A serine flanked by an aspartate and a leucine marks this site on the acyl carrier protein of Pelodictyon phaeoclathratiforme. In this protein family, that serine carries the phosphopantetheine arm that holds growing acyl chains. The binder is an antibody Fv. Every structure and binding effect here comes from a model's prediction of the interface, not from measurement.

The target sequence is: MTAAEIKDKVYDIIVSKMGVNRDQIKMESKFSDDLGADSLDTVELIMELESEFGVQIPDEDAEKIGTVQQAIDYIVNKK

The starting Fv is: VH: EVTLKESGPALVKPTQTLTLTCTFSGFSLDSFRFGGGWIRQPPGKALEWLANIAFRDEKRYNPSLKNRLTISKDTSKNQVVLTMTNMDPVDTATYYCARALGFPFDVWGQGTMVTVSS VL: DIQMTQSPSSLSASVGDRVTITCLASEDIYKRLAWYQQKPGKAPKLLIYAADNLESGVPSRFSGSGSGTDYTLTISSLQPEDFATYYCQQRVRSTFTFGGGTKVEIK

Here is the predicted structure of the unmutated complex.
């Protein structure tokens, strides 16, 4: 799976879990500050990333994922 | 196996403070993924959400009751505690604790009936 | 505050009937909706989360649908064990509002 394909799937998950328009999402977007995520939204995002990409994200790593770019980079580095 | 047990008084007098404790077994509240919540149900009435506590002590309260509610957790005892002040007979209900795994309440306690009466 | 209007408040149905329960939110809740089943004297049980995802162990005759403000729980062929009260619940803006419930009774 290419980085472009990973980005596309991550955008789909963000739309689904955060209820934003795809046009609002930028690589530098912060989940809390820019996309309105609370802690529960973040847990749901992490669990969906794990399910979609078949990865395990330890709690200490999940706490560091605060931007769209960081989420994509994490999945790319695990793949 | 995940289990939840509510504990607290069955009878409270008007104006008193109710304290309820939920003890969780089979998982740890010291986890990014899990939170605890309290929901009540007056006899024959709908469910009413009271409060949640989640990741890094982030707390949420029902806005109509927020001035009466305090939620806390003790991860070393795997417990969530709810305090509700100035109890009134209209607060008579079954009080449930529940686990939040992200969004939904996926595991519930059996509930404890609290009667508020003179 | 987000209000959740659940309808009908009660219905009577026979085994084998298709049952539809509606939940209307006062504003968009972005599919952040769960459905619960509650039998008398028991705690609620999660059926569906995120509007249309079936919880593990829940029979496939249960399904959820909807978006925006309008959401539906469907039981495709009602079974004897499905006579219960059903609640919807939303989770946006850091609140967890329940609907008023729908009691499904034997006709």
């Amino acid at each position: 799976m290419t980085a472009a394909e990973i980005k596309d799937k991550v955008y789909d998950i963000i739309v689904s879990k955060m209820g934003v328009n795809r046009d609002q999402i930028k690589m530098e977007s912060k989940f809390s500050d820019d996309l309105g995520a609370d802690s529960l939204d973040t847990v749901e995002l992490i669990m969906e990333l794990e399910s979609e990409f078949g990865v395990q994200i330890p709690d200490e790593d999940a706490e560091k994922i605060g931007t769209v770019q960081q989420a994509i980079d994490y999945i790319v580095n695990k793949k | 196996e995940v289990t939840l047990k509510e504990s607290g008084p069955a009878l409270v007098k008007p104006t008193q403070t109710l304290t309820l404790t939920c003890t969780f077994s089979g998982f740890s509240l010291d986890s990014f993924r899990f939170g605890g919540g309290w929901i009540r149900q007056p006899p024959g009435k709908a469910l009413e959400w009271l409060a949640n506590i989640a990741f890094r002590d982030e707390k949420r309260y029902n806005p109509s009751l927020k001035n009466r509610l305090t939620i806390s957790k003790d991860t070393s005892k795997n417990q969530v505690v709810l305090t509700m002040t100035n109890m009134d007979p209209v607060d008579t209900a079954t009080y449930y604790c529940a686990r939040a795994l992200g969004f939904p309440f996926d595991v519930w306690g059996q509930g404890t009936m609290v009667t508020v009466s003179s | 505050d987000i209000q959740m209007t659940q309808s009908p408040s009660s219905l009577s149905a026979s085994v084998g009937d298709r049952v539809t329960i509606t939940c209307l939110a006062s504003e968009d809740i972005y599919k952040r909706l769960a459905w619960y089943q509650q039998k008398p004297g028991k705690a609620p049980k999660l059926l569906i989360y995120a509007a249309d995802n079936l919880e593990s162990g829940v029979p496939s005759r249960f399904s959820g649908s909807g978006s925006g403000t309008d959401y539906t729980l469907t039981i495709s062929s009602l079974q004897p064990e499905d006579f219960a009260t059903y609640y919807c619940q939303q989770r946006v803006r850091s609140t967890f509002t329940f609907g008023g419930g729908t009691k499904v009774e034997i006709k």

Heavy and light chain residues carry H: and L:, target residues have no prefix, and numbering is sequential along each chain. Each mutant is compared with the parent, the best design so far.

At the start, H:F32 lies against T42, V43, I46, D59 and A62, while H:L101 meets M47 and L:F96 meets L40. Arginines pair with the surrounding acids: H:R33 with E50 and D59, H:R56 with E63, L:R32 with D41, and L:R91 with D38 and D41.

What does H:R56N/H:E58K/L:R32D do to the starting design?

Predicted affinity is far lower. The model cannot place the mutant reliably, so its contacts are unknown. The substitutions remove the arginines paired with E63 and D41 and the glutamate hydrogen-bonded to S39. An aspartate near D41 may also be repelled.

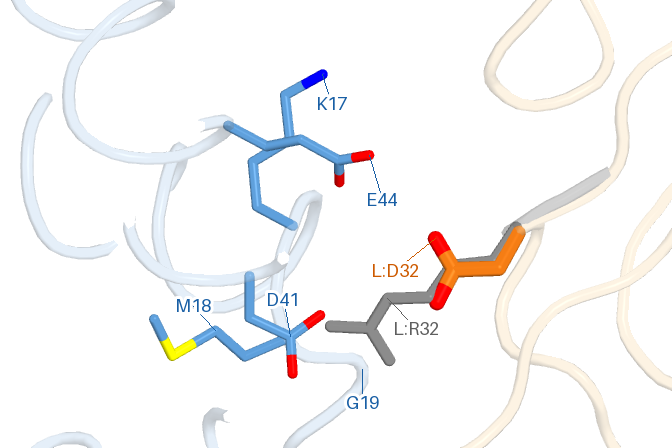
L:R32D is overlaid on the parent's pose near K17, D41 and E44, with the old side chain gray, the new one orange and target residues blue. Here and below, any dashes link polar atoms that lie close in one sampled model; the discussion ignores those that don't recur across predictions.

How does H:G102S/H:F103L/L:R32Q fare?

By the model, it is much less likely to bind, and no dependable pose emerges. In the parent, H:F103 rests on E44 and H:G102 grazes L40, V43 and E44. Glutamine cannot keep the L:R32 salt bridge to D41, and serine may crowd the glycine's space, but neither is tested alone.

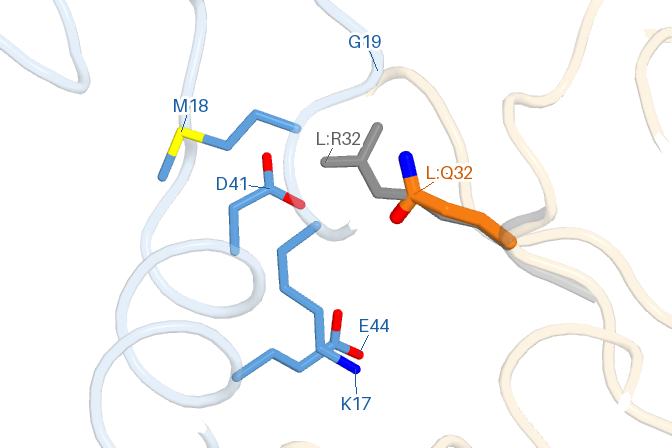
L:R32Q is superimposed on the parent's pose beside K17, D41 and E44.

What follows from H:R60K/H:L101I/H:G102L?

Predicted affinity falls steeply, and the binding geometry is uncertain. The substitutions near D38 and M47 preserve charge and hydrophobicity, respectively. H:G102L adds bulk close to the target helix and restricts the backbone, making it a plausible but unproven cause.

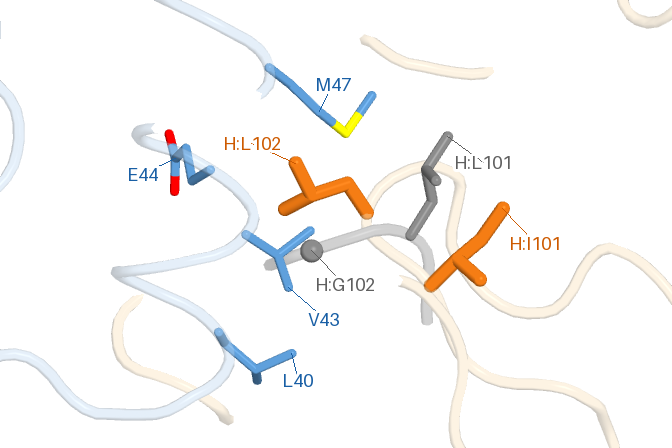
H:G102L and H:L101I appear with L40, V43, E44 and M47.

Where does H:R56D/H:L101D/L:R91A stand against the parent?

It stands far lower in predicted affinity, with no trustworthy pose. Aspartates replace the partners of E63 and M47, and alanine cannot bridge D38 and D41. Trading positive charge for negative probably suits this acidic surface poorly.

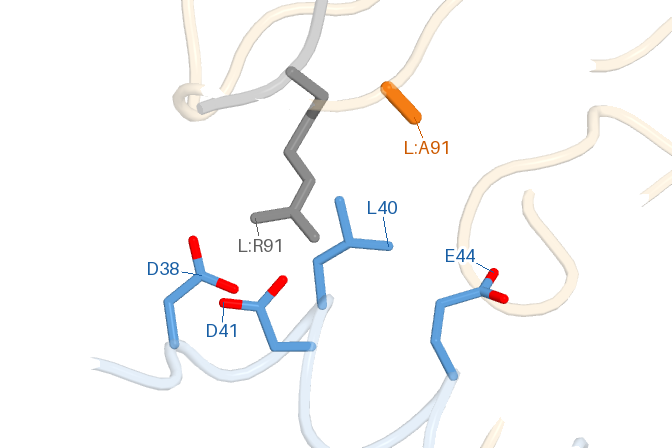
L:R91A is shown with D38, L40, D41 and E44.

Does H:F32M/H:R56W/H:L101N help or hurt?

The model rates it less likely to bind and leaves its placement unresolved. It gives up the aromatic ring on V43 and I46, the charge facing E63 and the hydrophobic partner of M47. Any of these could contribute.

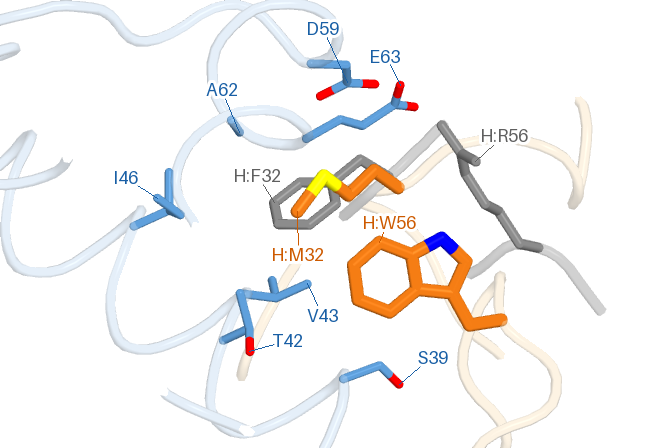
H:F32M and H:R56W are drawn with V43, I46, D59 and E63.

What happens with H:R33L/H:F55L/H:G102R?

Predicted affinity is much lower, and the model settles on no convincing arrangement. Leucine cannot reproduce the H:R33 salt bridges to E50 and D59 or its hydrogen bond to the I57 backbone. The H:F55 ring on E63 also goes, and arginine may be too large for the glycine's place.

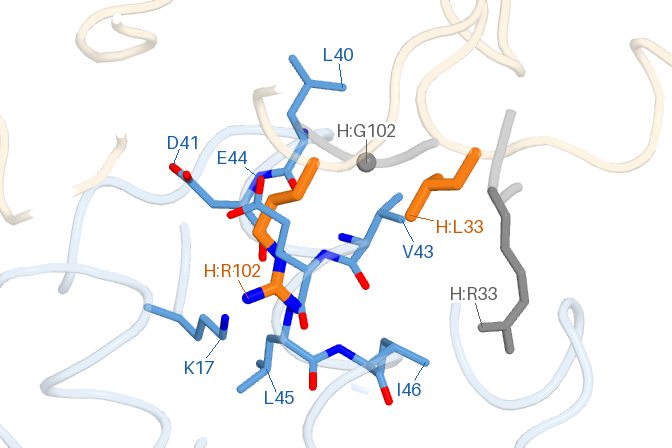
H:R33L and H:G102R are laid onto the parent's pose near L40, V43, E44 and I46.

How does H:F103S/H:P104R/L:V92Y compare?

It is far more likely to bind, by the model, and becomes the parent. H:S103 keeps the backbone hydrogen bond to E44 and replaces ring packing with a side-chain hydrogen bond, a natural match of hydroxyl to carboxylate. H:R104 only brushes E44 and M47, though its charge may suit the acidic surroundings. L:Y92, like the valine, makes no lasting contact. Elsewhere, H:R60 gains packing on L40 and L:S94 loses its bond to D38. No single substitution can be credited.

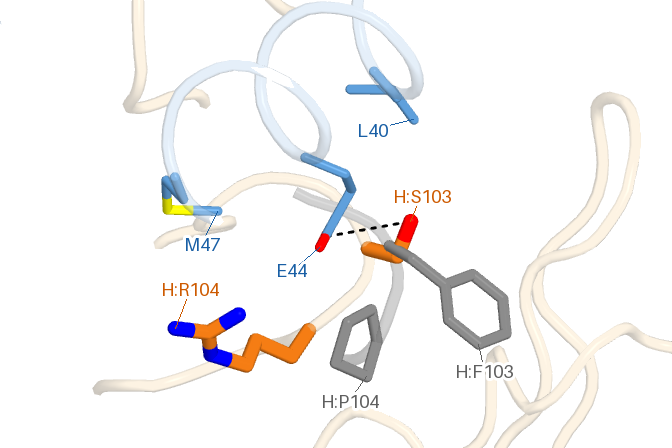
H:F103S and H:P104R are shown beside L40, E44 and M47.

What is the effect of H:F32R/H:R33K/H:E58R on this parent?

Predicted affinity drops sharply, with no reliable pose to inspect. Arginine replaces both the ring on the V43 and I46 patch and the glutamate bonded to S39, while lysine may not span E50, D59 and I57 as H:R33 does. Extra positive charge alone does not seem sufficient.

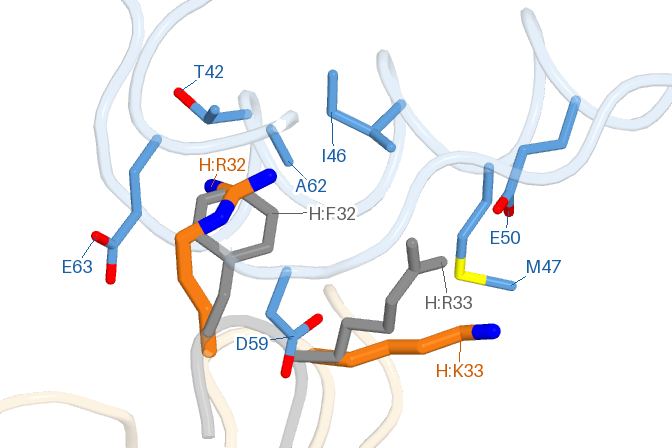
H:F32R and H:R33K appear with I46, E50, D59 and E63.

Which way does H:L101I/L:R91K/L:Y92W move the prediction?

Predicted affinity is higher, and all three substitutions are carried forward. H:I101 still packs against M47, and L:K91 retains the contacts with D38, D41 and L40. L:W92 reaches K17, M18 and G19, where tyrosine had no stable contact, so its larger ring is a likely contributor, though not isolated.

Elsewhere, H:A54 meets L40, H:R33 adds packing on D59, and H:E58 comes close to the like-charged D38. H:S31 and H:F32 lose their hydrogen bonds to D59, and H:F32 leaves T42.

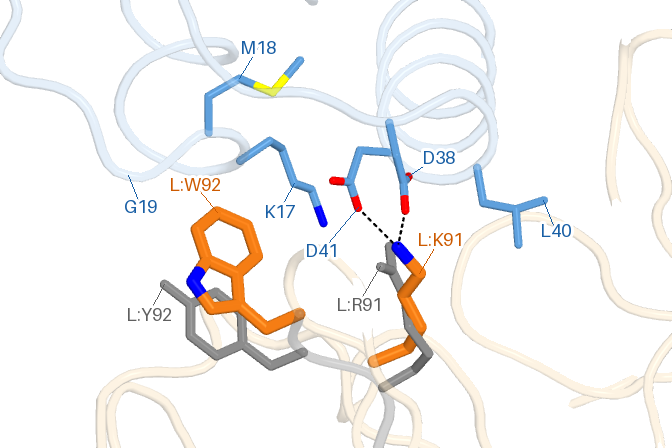
L:R91K and L:Y92W are drawn with K17, M18, G19, D38 and D41.

What comes of H:E58L/L:W92Y/L:S94T?

The model finds it much less likely to bind. H:L58 still touches D38 and S39 but cannot hydrogen-bond through its side chain, a loss that may outweigh relief from repulsion by D38. L:Y92 packs on G19 and bonds to its backbone but no longer covers K17 and M18. L:T94 stays marginal, and packing elsewhere on V43, L40 and E44 is lost.

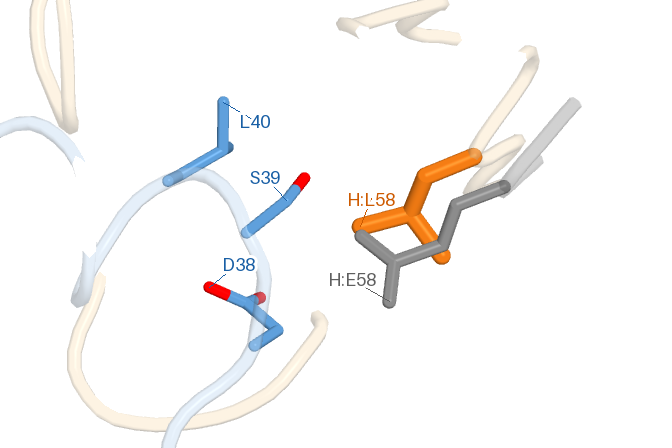
H:E58L is shown with D38, S39 and L40.

How does the model judge H:R60A/H:G102E/L:F96M?

Predicted affinity is lower. Alanine loses the salt bridge that H:R60 now makes with D38, and methionine does not hold the ring's contact with L40. H:E102 gains packing on V43, E44 and M47, but sets a negative charge beside E44, while H:I101 leaves M47. New bonds from H:R56 to the E63 backbone and L:R32 to E44 apparently do not compensate.

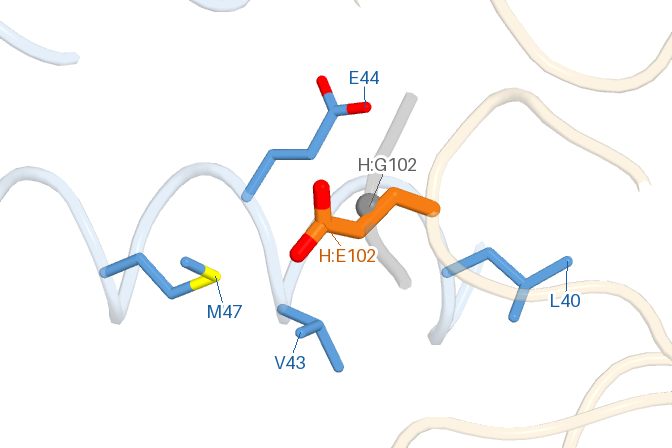
H:G102E appears beside L40, V43, E44 and M47.

Is H:S31M/H:R33N/H:A100S more or less likely to bind?

Far less likely, by the model. H:N33 touches V43 and hydrogen-bonds to D59, but this short, neutral side chain loses the salt bridges to E50 and D59 and the bond to I57. The other two positions make little contact before or after, which points to the arginine without proving it. The H:F55 contact with E63 and the H:R60 bridge to D38 also disappear.

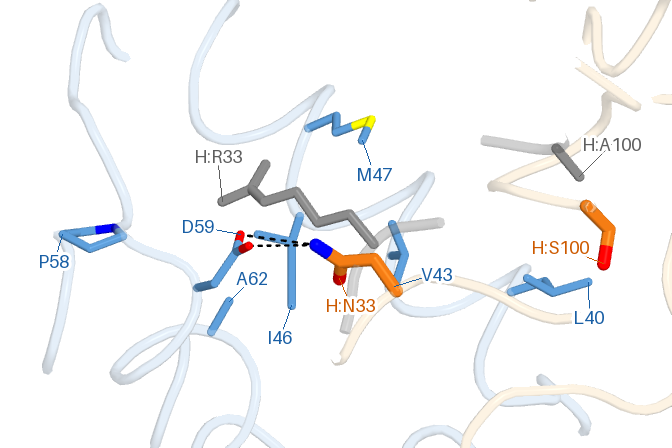
H:R33N and H:A100S are drawn with L40, V43, I46 and D59.

What does H:E58L/L:K91R/L:R93G change?

It gives much lower predicted affinity. H:L58 again forfeits the hydrogen bonds to S39, and L:R91 pairs with D41 but not D38. Glycine removes the L:R93 bonds to the backbones of M18, L35 and G36. An arginine at L:91 served in earlier parents, so the other substitutions are likelier causes.

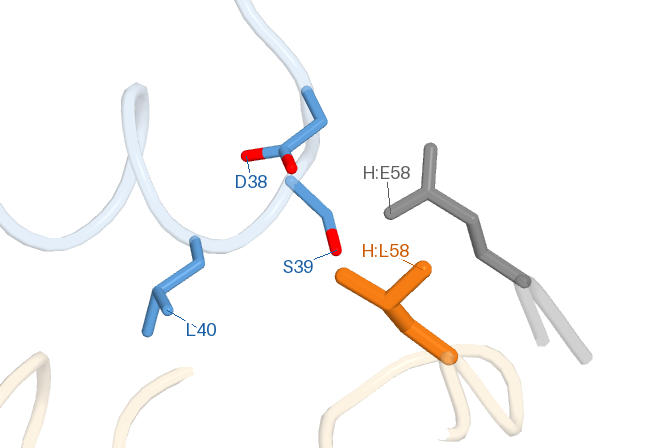
H:E58L in this mutant is seen near D38, S39 and L40.

Where does H:F32R/H:I101S/L:W92E land?

Far below the parent in predicted affinity. H:R32 gains a salt bridge to E63 but abandons V43, I46 and A62. H:S101 loses M47, and L:E92 merely skims G19. Each polar replacement sheds packing, which the new charge pair seemingly cannot repay.

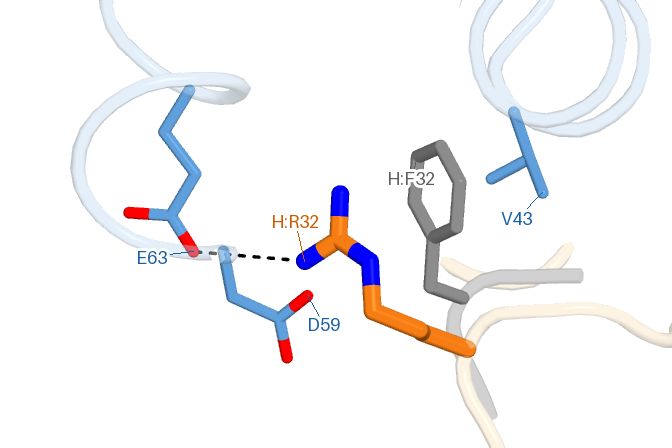
H:F32R is shown with V43, D59 and E63, with the parent overlaid on the mutant's pose.

What results from H:F32V/H:F55Y/L:K91N?

Binding is much less likely, by the model. The smaller H:V32 keeps D59 and E63 but misses V43, I46 and A62, while L:N91 loses D38, D41 and L40. H:Y55 adds a hydrogen bond to E63, but any benefit is hidden by the accompanying losses.

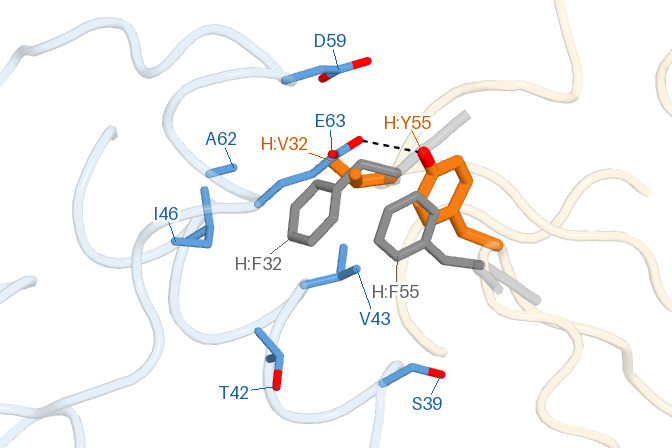
H:F32V and H:F55Y appear with V43, I46, D59 and E63.

The best design overall is the start plus H:L101I/H:F103S/H:P104R/L:R91K/L:V92W. Its predicted affinity is far higher than the start's, and the model is moderately confident of its interface.

Its sequence is: VH: EVTLKESGPALVKPTQTLTLTCTFSGFSLDSFRFGGGWIRQPPGKALEWLANIAFRDEKRYNPSLKNRLTISKDTSKNQVVLTMTNMDPVDTATYYCARAIGSRFDVWGQGTMVTVSS VL: DIQMTQSPSSLSASVGDRVTITCLASEDIYKRLAWYQQKPGKAPKLLIYAADNLESGVPSRFSGSGSGTDYTLTISSLQPEDFATYYCQQKWRSTFTFGGGTKVEIK

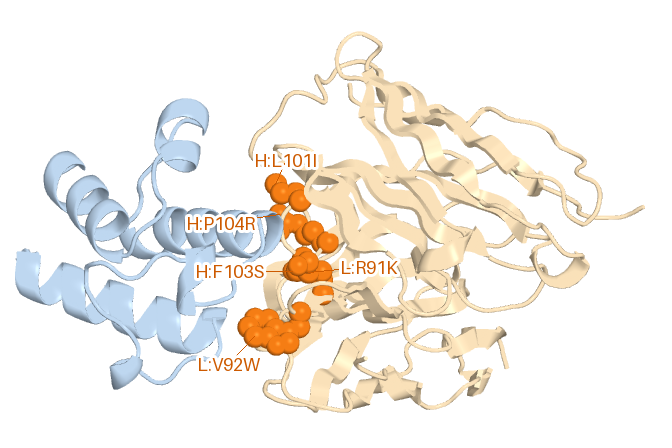
The whole final complex shows the target in pale blue and the binder in pale orange, with side chains that differ from the start as orange spheres.

The predictions favor hydrophobic packing bordered by well-placed positive charges. The packing comes from an aromatic ring at H:32 over V43, I46 and A62, an aliphatic side chain at H:101 on M47, phenylalanine at L:96 on L40, and tryptophan at L:92 across K17 to G19. The charges are H:R33 for E50 and D59, lysine or arginine at L:91 for D38 and D41, and H:R60 for D38. Hydrogen bonds complete the interface: H:S103 to E44, H:E58 to S39, and L:R32 and L:R93 to the target backbone.

The predictions disfavor charged or smaller replacements for H:F32, polar side chains at H:101, anything larger than glycine at H:102, and removal of the paired positive charges or H:E58. Because every mutant combines substitutions, these preferences remain inferences about the individual positions.